Engineer: The nanobody covers a helical surface and neighbouring loops on a DUF503 domain-containing protein from Chloroflexota.

The target sequence is MYVSGVTIRFSIKWSKSLKDKRSFTNSFKKKLQSKFNISISEIDDIDSIKFAHFGIVTTASSYKIISNRINKIYEYLNKSYLEAEMIKLEKFDLS

The starting binder is DVQLVESGGGLVQPGGSLRLSCAASESTIEDKNMAWYRQGPGEQRELVAVIAFFDFIRYADSVKGRFTISRDNAKNMVYLLMSNLRPEDTAVYYCNRSKGGPWGQGTQVTVSS

Predicted complex (target, then binder):
């Protein structure tokens, strides 16, 4: 069993409340879960109105499958953003 | 080479409404950040509204509550519904994939009594 993931951290400077942040974070999680076979959660910055830090994890039976999936997730997330600054984007492997 | 075509502009009176359209022809807008910008006479181009690839939406303060951005991925279209228009909304409106060019010709919106 192979286990790998991606972490991503945003600065959302315009956010003035946890409601503002949850509008952003809920949309982001919903979209990624619809696109990929993953689990996603906020792993840090829980109480912050200005930052969001996500952990994304997936599993596969072969290295080739998980490696391709992680690369696709990474490239999907590696974009210019207007309403947030991406301050961290990293792959990780737990296997 | 410009792959985005703006339309739907025109002359309206204050308080009126317009719906701008942005047609993408050479590439899909699915999974893209899309935005509307505007440029008034002698002014710099400014961001009006954005719809992120994950469908999060944000507006410039000057248009919040009056303008609505939306996207139809099946038709490869982005829209800007403008309501309660004011003379200061007079500008050429452009759509683009986030910040940066190339820019299309835009569509002129003129709000005049």
């Amino acid at each position: 069993m192979y286990v790998s993931g991606v972490t991503i951290r945003f600065s959302i400077k315009w956010s003035k409340s946890l409601k503002d942040k949850r509008s952003f974070t809920n949309s982001f999680k919903k979209k990624l879960q619809s696109k990929f076979n993953i689990s996603i959660s906020e792993i840090d910055d829980i109480d912050s109105i200005k930052f969001a830090h996500f952990g994304i994890v997936t599993t596969a039976s072969s290295y080739k499958i998980i490696s391709n999936r992680i690369n696709k997730i990474y490239e999907y997330l590696n974009k210019s953003y207007l309403e947030a600054e991406m301050i961290k984007l990293e792959k990780f492997d737990l296997s | 080479d410009v792959q985005l075509v703006e339309s739907g502009g025109g002359l309206v009176q204050p308080g009126g409404s317009l719906r701008l359209s942005c047609a993408a022809s050479e590439s899909t807008i699915e999974d893209k950040n899309m935005a509307w910008y505007r440029q008034g006479p002698g002014e710099q181009r400014e961001l009006v509204a954005v719809i992120a690839f994950f469908d999060f939406i944000r507006y410039a303060d000057s248009v919040k509550g009056r303008f609505t951005i939306s996207r139809d991925n099946a038709k490869n279209m982005v829209y800007l519904l403008m309501s309660n228009l004011r003379p200061e909304d007079t500008a050429v409106y452009y759509c683009n994939r986030s910040k940066g060019g190339p820019w299309g010709q835009g569509t002129q919106v003129t709000v005049s009594s």

What does that surface offer?

Analyst: The target presents the aromatics W14, F24, F28, Y76 and Y81, with K31, K35 and E83 supplying charge. Numbering runs sequentially along each chain, without an antibody scheme. All structures and binding outcomes here are computed, and none has been measured.

Engineer: The starting binder is our template. Its A35 grazes target L82, F54 lies against target F24, S27, F28, K31 and Y81, and F56 against target W14, S23, F24 and E83. Verdict on A35W/F54Q/F56W?

Analyst: Highly detrimental in the prediction, with no reliable pose. Losing a ring at 54 or adding bulk elsewhere could be responsible.

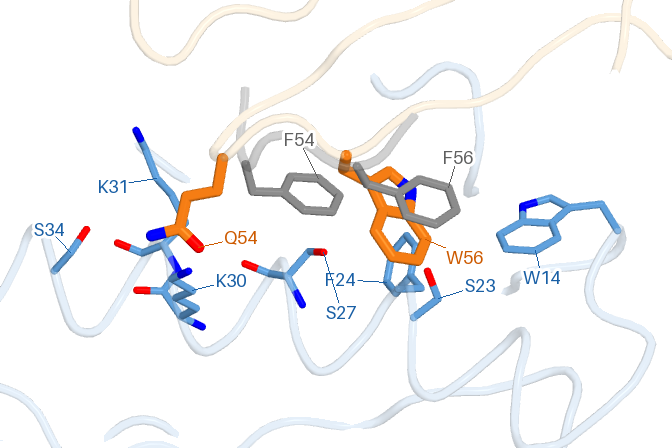
Binder F54Q and F56W are overlaid on the template's pose near target W14, F24 and K31, with old side chains gray, new ones orange and target residues blue. In every panel, a dashed line is a polar contact in that particular model; the description keeps to bonds found in a majority of the models.

Engineer: Binder F53 rests against target Y76, K79 and Y81. Say what F53P does to the interaction.

Analyst: It is predicted to loosen it greatly, leaving the placement uncertain. Proline removes the aromatic face and may distort CDR2.

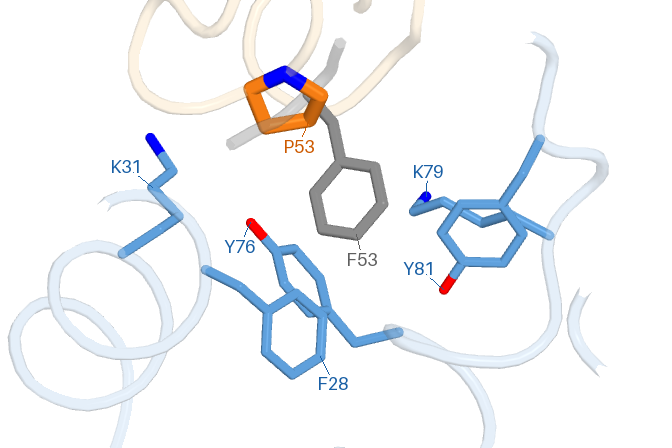
Binder F53P is overlaid on the template's pose near target Y76, K79 and Y81.

Engineer: F53V/K99F changes the same ring, plus a CDR3 lysine that brushes target L82. Does it weaken or strengthen the association?

Analyst: The expected association is far weaker, without a dependable pose. Valine may be too short to reach the target tyrosines, though K99F could contribute.

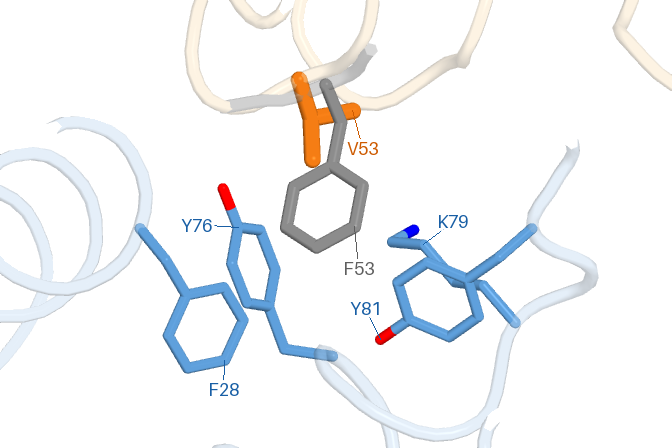
Binder F53V is overlaid on the template's pose near target F28, Y76 and Y81.

Engineer: Binder R58 lies against target W14 and forms a salt bridge with E83, while binder A35 only skims target L82. Evaluate the effect of A35Q/R58H on affinity.

Analyst: Predicted affinity falls sharply, and the geometry is unresolved. Histidine is shorter and mostly neutral, so it probably cannot keep the bridge, but its effect isn't isolated.

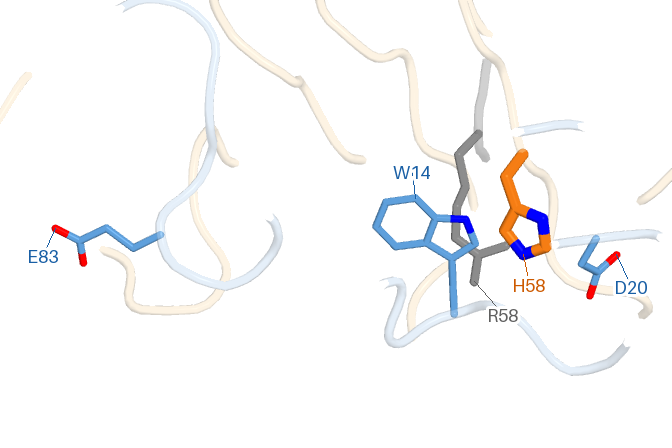
Binder R58H is shown with target W14, D20 and E83.

Engineer: Binder F54 sits among target F24, F28, K31 and Y81. Verdict on F54R alone?

Analyst: Severely detrimental, computationally, with no trustworthy arrangement. A positive charge likely suits neither the aromatic patch nor the neighbouring target lysine.

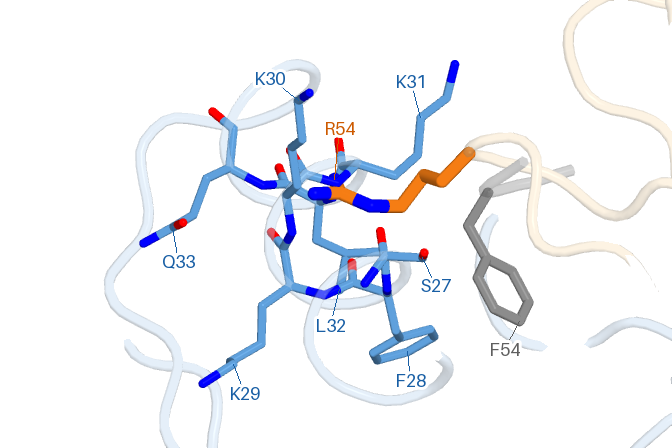
Binder F54R is overlaid on the template's pose near target S27, F28 and K31.

Engineer: Binder F56 and R58 both contact target W14 and E83. Say what F56D/R58L does to the interaction.

Analyst: The modelled interaction loosens drastically and has no settled pose. Together these replacements remove a ring and a positive charge while bringing an acid near target E83, and any of that could hurt.

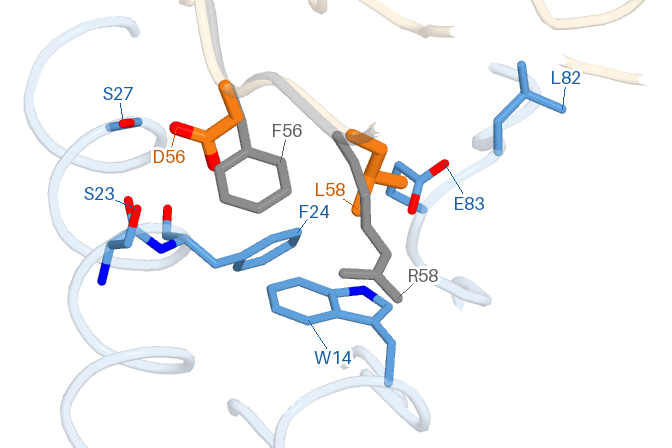
Binder F56D and R58L are overlaid on the template's pose near target W14, F24 and E83.

Engineer: R58N changes only the arginine bridging to target E83. Does it weaken or strengthen the association?

Analyst: It is predicted to weaken it greatly, with no convincing placement. Polarity alone seems insufficient: arginine offers both charge and a long side chain to lay against target W14.

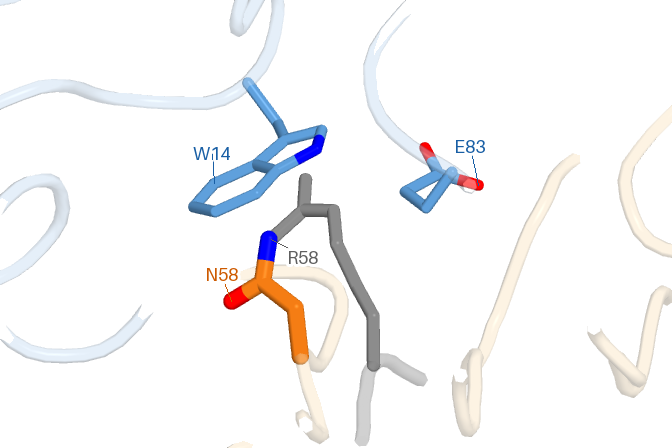
Binder R58N is shown with target W14 and E83.

Engineer: Binder F53 meets target Y76, K79 and Y81, and binder F56 meets target W14 and F24. Evaluate F53H/F56Y.

Analyst: Expected affinity drops steeply, and the pose is unreliable. Both replacements keep a ring but add polarity, which one or both sites may tolerate poorly.

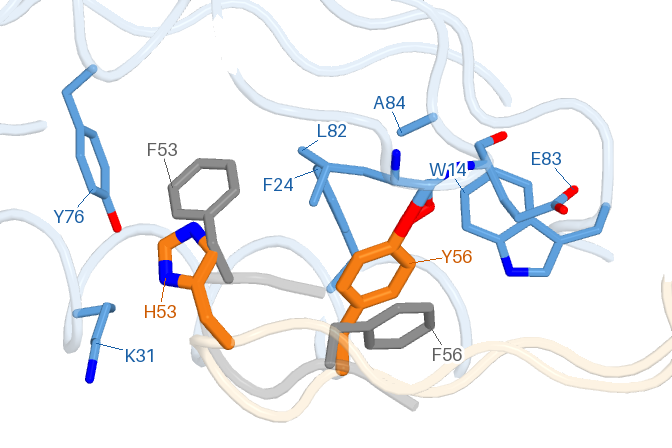
Binder F53H and F56Y are shown with target W14, F24, Y76 and E83.

Engineer: Binder K99 has only a glancing contact with target L82. Verdict on K99S?

Analyst: Detrimental in the prediction, though less so than the earlier designs. The pose is uncertain, and so faint a contact doesn't explain the loss.

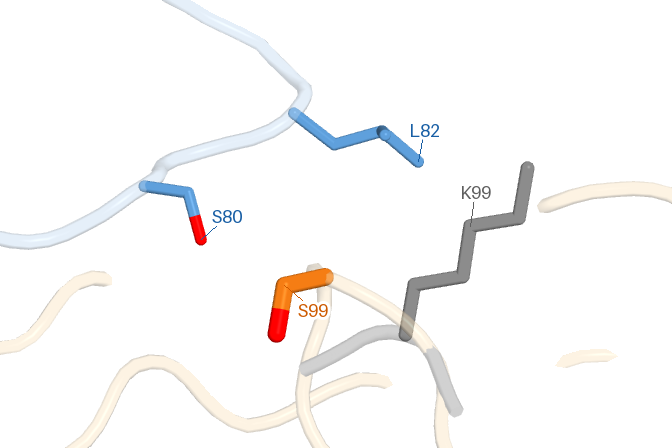
Binder K99S is shown with target S80 and L82.

Engineer: F53Y adds a hydroxyl to the binder ring beside target Y76, K79 and Y81. Say what it does to the interaction.

Analyst: It is predicted to loosen it greatly, leaving no credible pose. Aromaticity alone is apparently not enough, and the hydroxyl may be crowded or lack a partner.

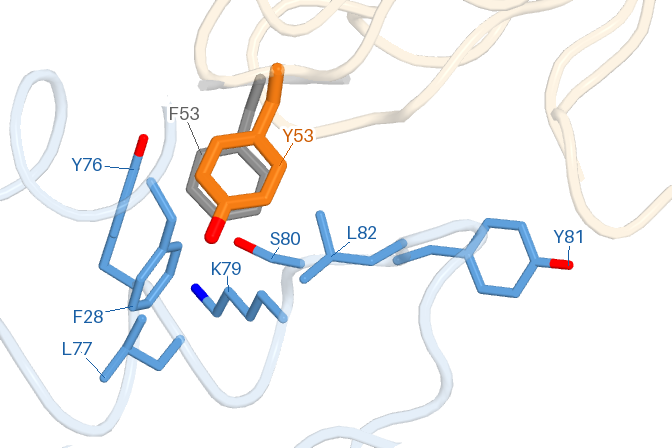
Binder F53Y is shown with target F28, Y76, L77 and Y81.

Engineer: A52T/F53W/R97M changes that ring again, along with binder A52 and R97, which have no lasting target contacts. Does it weaken or strengthen the association?

Analyst: It strengthens the predicted association and becomes the template. Binder W53 keeps the old contacts and adds target F28, K31 and L32, although binder D31 loses its backbone hydrogen bond to target K79. Binder T52 and M97 make no persistent contact. The broad indole plausibly fills the site better, but these replacements can't be credited separately.

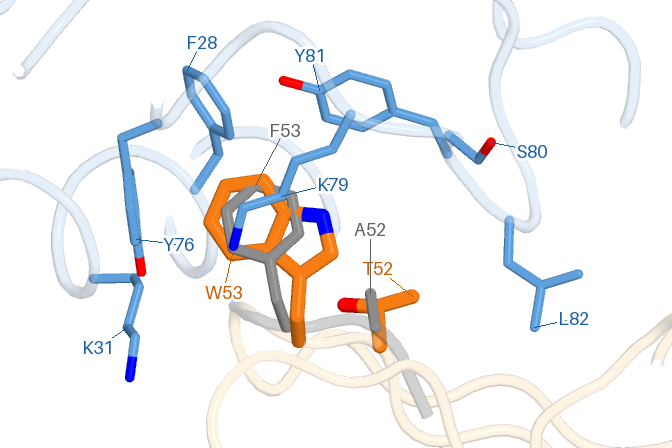
Binder A52T and F53W are shown with target F28, K31, Y76 and Y81.

Engineer: Binder D31 forms salt bridges with target K31 and K35 and hydrogen-bonds to Y76. Binder W53 spans target F28, L32 and Y76. Evaluate D31Q/W53I.

Analyst: Computed affinity decreases greatly, with the placement unresolved. Either neutralising the acid or shrinking the hydrophobic surface could account for it.

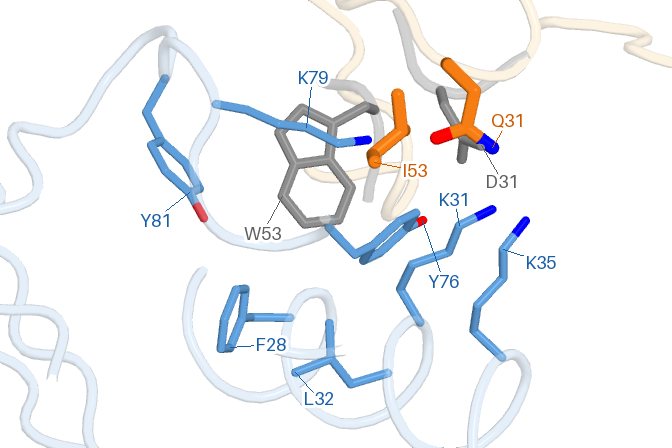
Binder D31Q and W53I are overlaid on the template's pose near target F28, K31, K35 and Y76.

Engineer: Besides that tryptophan, W53L/M97R/S98R changes binder M97, which has no regular contact, and S98, which touches target L82. Verdict?

Analyst: Very detrimental as modelled, and no pose is dependable. Leucine may underfill the tryptophan's site, while arginine at 98 may crowd target L82.

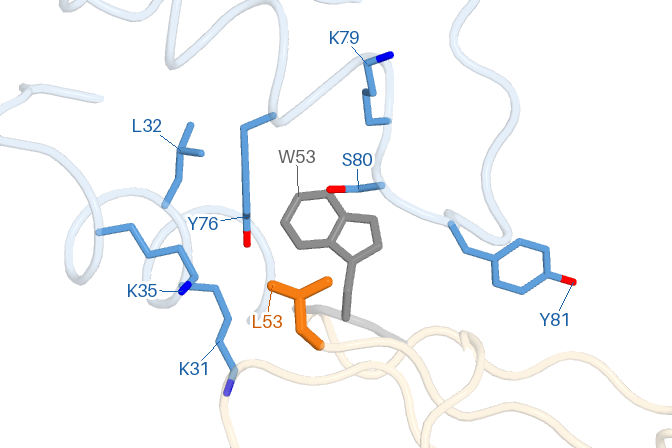
Binder W53L is shown with target K31, L32, Y76 and Y81.

Engineer: Binder D31 pairs with the target lysines, and binder F54 lies against target F24 and F28. Say what D31N/F54L does to the interaction.

Analyst: The predicted interaction is much looser, its geometry uncertain. Asparagine keeps the shape without the charge, and leucine stays hydrophobic without the ring. Either loss may matter.

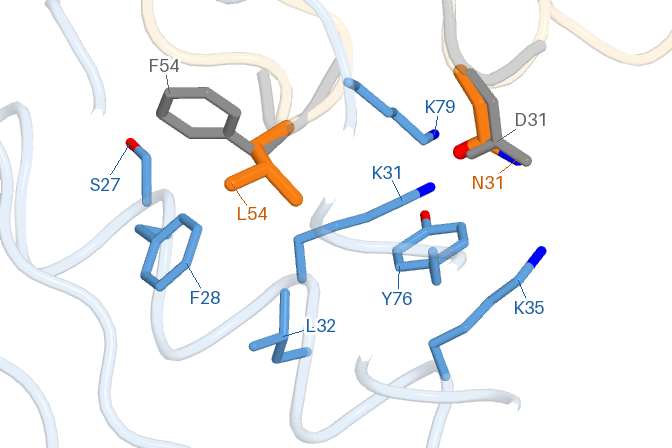
Binder D31N and F54L are overlaid on the template's pose near target F28, K31 and K35.

Engineer: Binder I29 and K32, in CDR1, have no sustained target contact. Does I29V/K32Y weaken or strengthen the association?

Analyst: It is predicted to strengthen it, giving a new template. Neither new side chain holds a target contact. However, binder E30 gains a salt bridge to target K31, binder D31 regains its backbone hydrogen bond to target K79, and binder W53 reaches target L77. I infer an indirect effect, perhaps through loop shape or less positive charge near the target lysines.

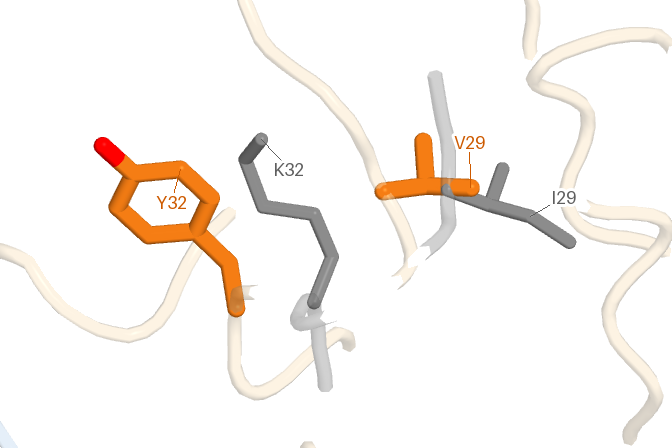
Binder I29V and K32Y are shown, with no target residue close enough to draw.

Engineer: Binder T52, in CDR2, makes no consistent contact. Evaluate the effect of T52Y on affinity.

Analyst: Predicted affinity increases, and this design becomes the template. Binder Y52 lies against target F24 and E85 and hydrogen-bonds to E85. The gain belongs to this single replacement, probably because tyrosine spans a gap threonine cannot, offering both a ring and a hydroxyl.

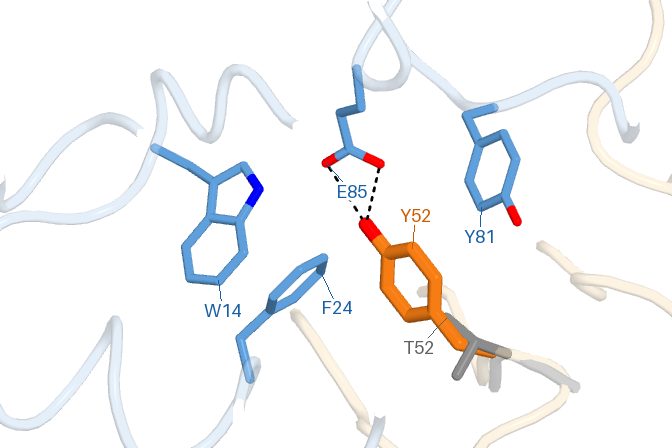
Binder T52Y is shown with target W14, F24, Y81 and E85.

Engineer: Binder E30 bridges to target K31, binder Y52 bonds to target E85, and binder F56 covers target W14, S23 and F24. Verdict on E30D/Y52F/F56L?

Analyst: Strongly detrimental by prediction, with no reliable pose. The shorter acid, missing hydroxyl and lost ring are all plausible causes.

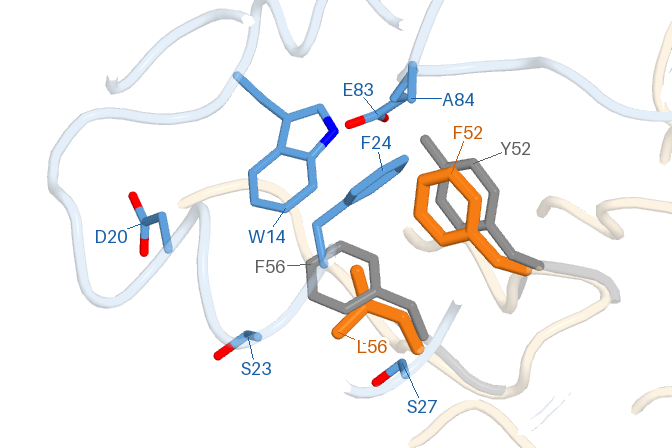
Binder Y52F and F56L are shown with target W14, F24 and E83.

Engineer: Binder N33 hydrogen-bonds to the backbone of target S80 and touches Y81. Binder F56 and R58 flank target W14, with the arginine now bridging to target E83 and E85. Say what N33G/F56M/R58P does to the interaction.

Analyst: It loosens the predicted interaction greatly. Binder G33 merely grazes target L82, M56 keeps the ring's contacts and adds target S27, and P58 touches target W14 without the salt bridges. Binder D31 also loses target K35 and Y76. New hydrogen bonds, from binder Y37 to target E83 and binder Y52 to target W14, apparently cannot compensate.

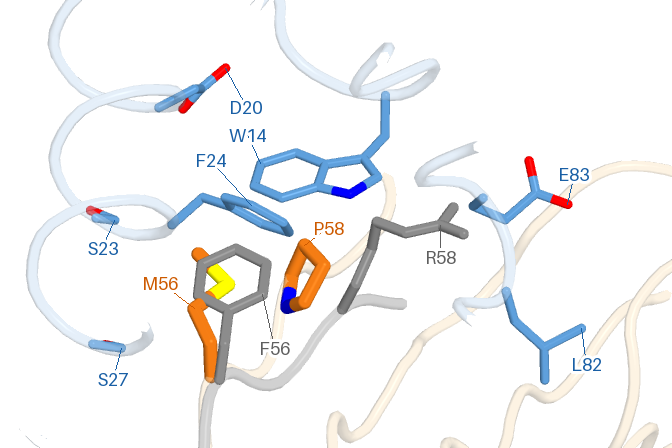
Binder F56M and R58P are shown with target W14, F24, S27 and E83.

Engineer: Which design comes out best overall?

Analyst: The template carrying I29V/K32Y/A52Y/F53W/R97M relative to the start. Its predicted binding is far better, and its interface is confidently modelled.

Its sequence is DVQLVESGGGLVQPGGSLRLSCAASESTVEDYNMAWYRQGPGEQRELVAVIYWFDFIRYADSVKGRFTISRDNAKNMVYLLMSNLRPEDTAVYYCNMSKGGPWGQGTQVTVSS

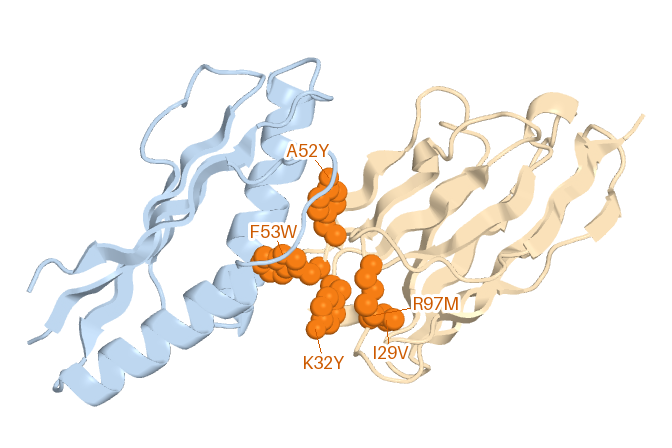
The final complex shows the target in pale blue and the binder in pale orange, with side chains that differ from the start as orange spheres.

Engineer: What does this target want from a binder?

Analyst: The predictions favor an aromatic CDR2. Binder W53 fits among target F28, L32, Y76 and L77 and hydrogen-bonds to Y81. Binder F54 covers target F24 and F28, binder F56 meets target W14, and binder Y52 reaches target F24 and E85.

Around that core, they favor complementary charges: binder E30 and D55 facing target K31, binder D31 facing target K35, binder D61 facing target K16, and binder R58 facing target E83 and E85. Binder N33 supplies a hydrogen bond to the target S80 backbone.

They disfavor proline or tyrosine at binder 53, arginine at 54, asparagine at 58 and serine at 99. Aliphatic side chains at 53, a neutral residue at 31 and replacements at 56 also look risky, although that evidence comes only from combined replacements.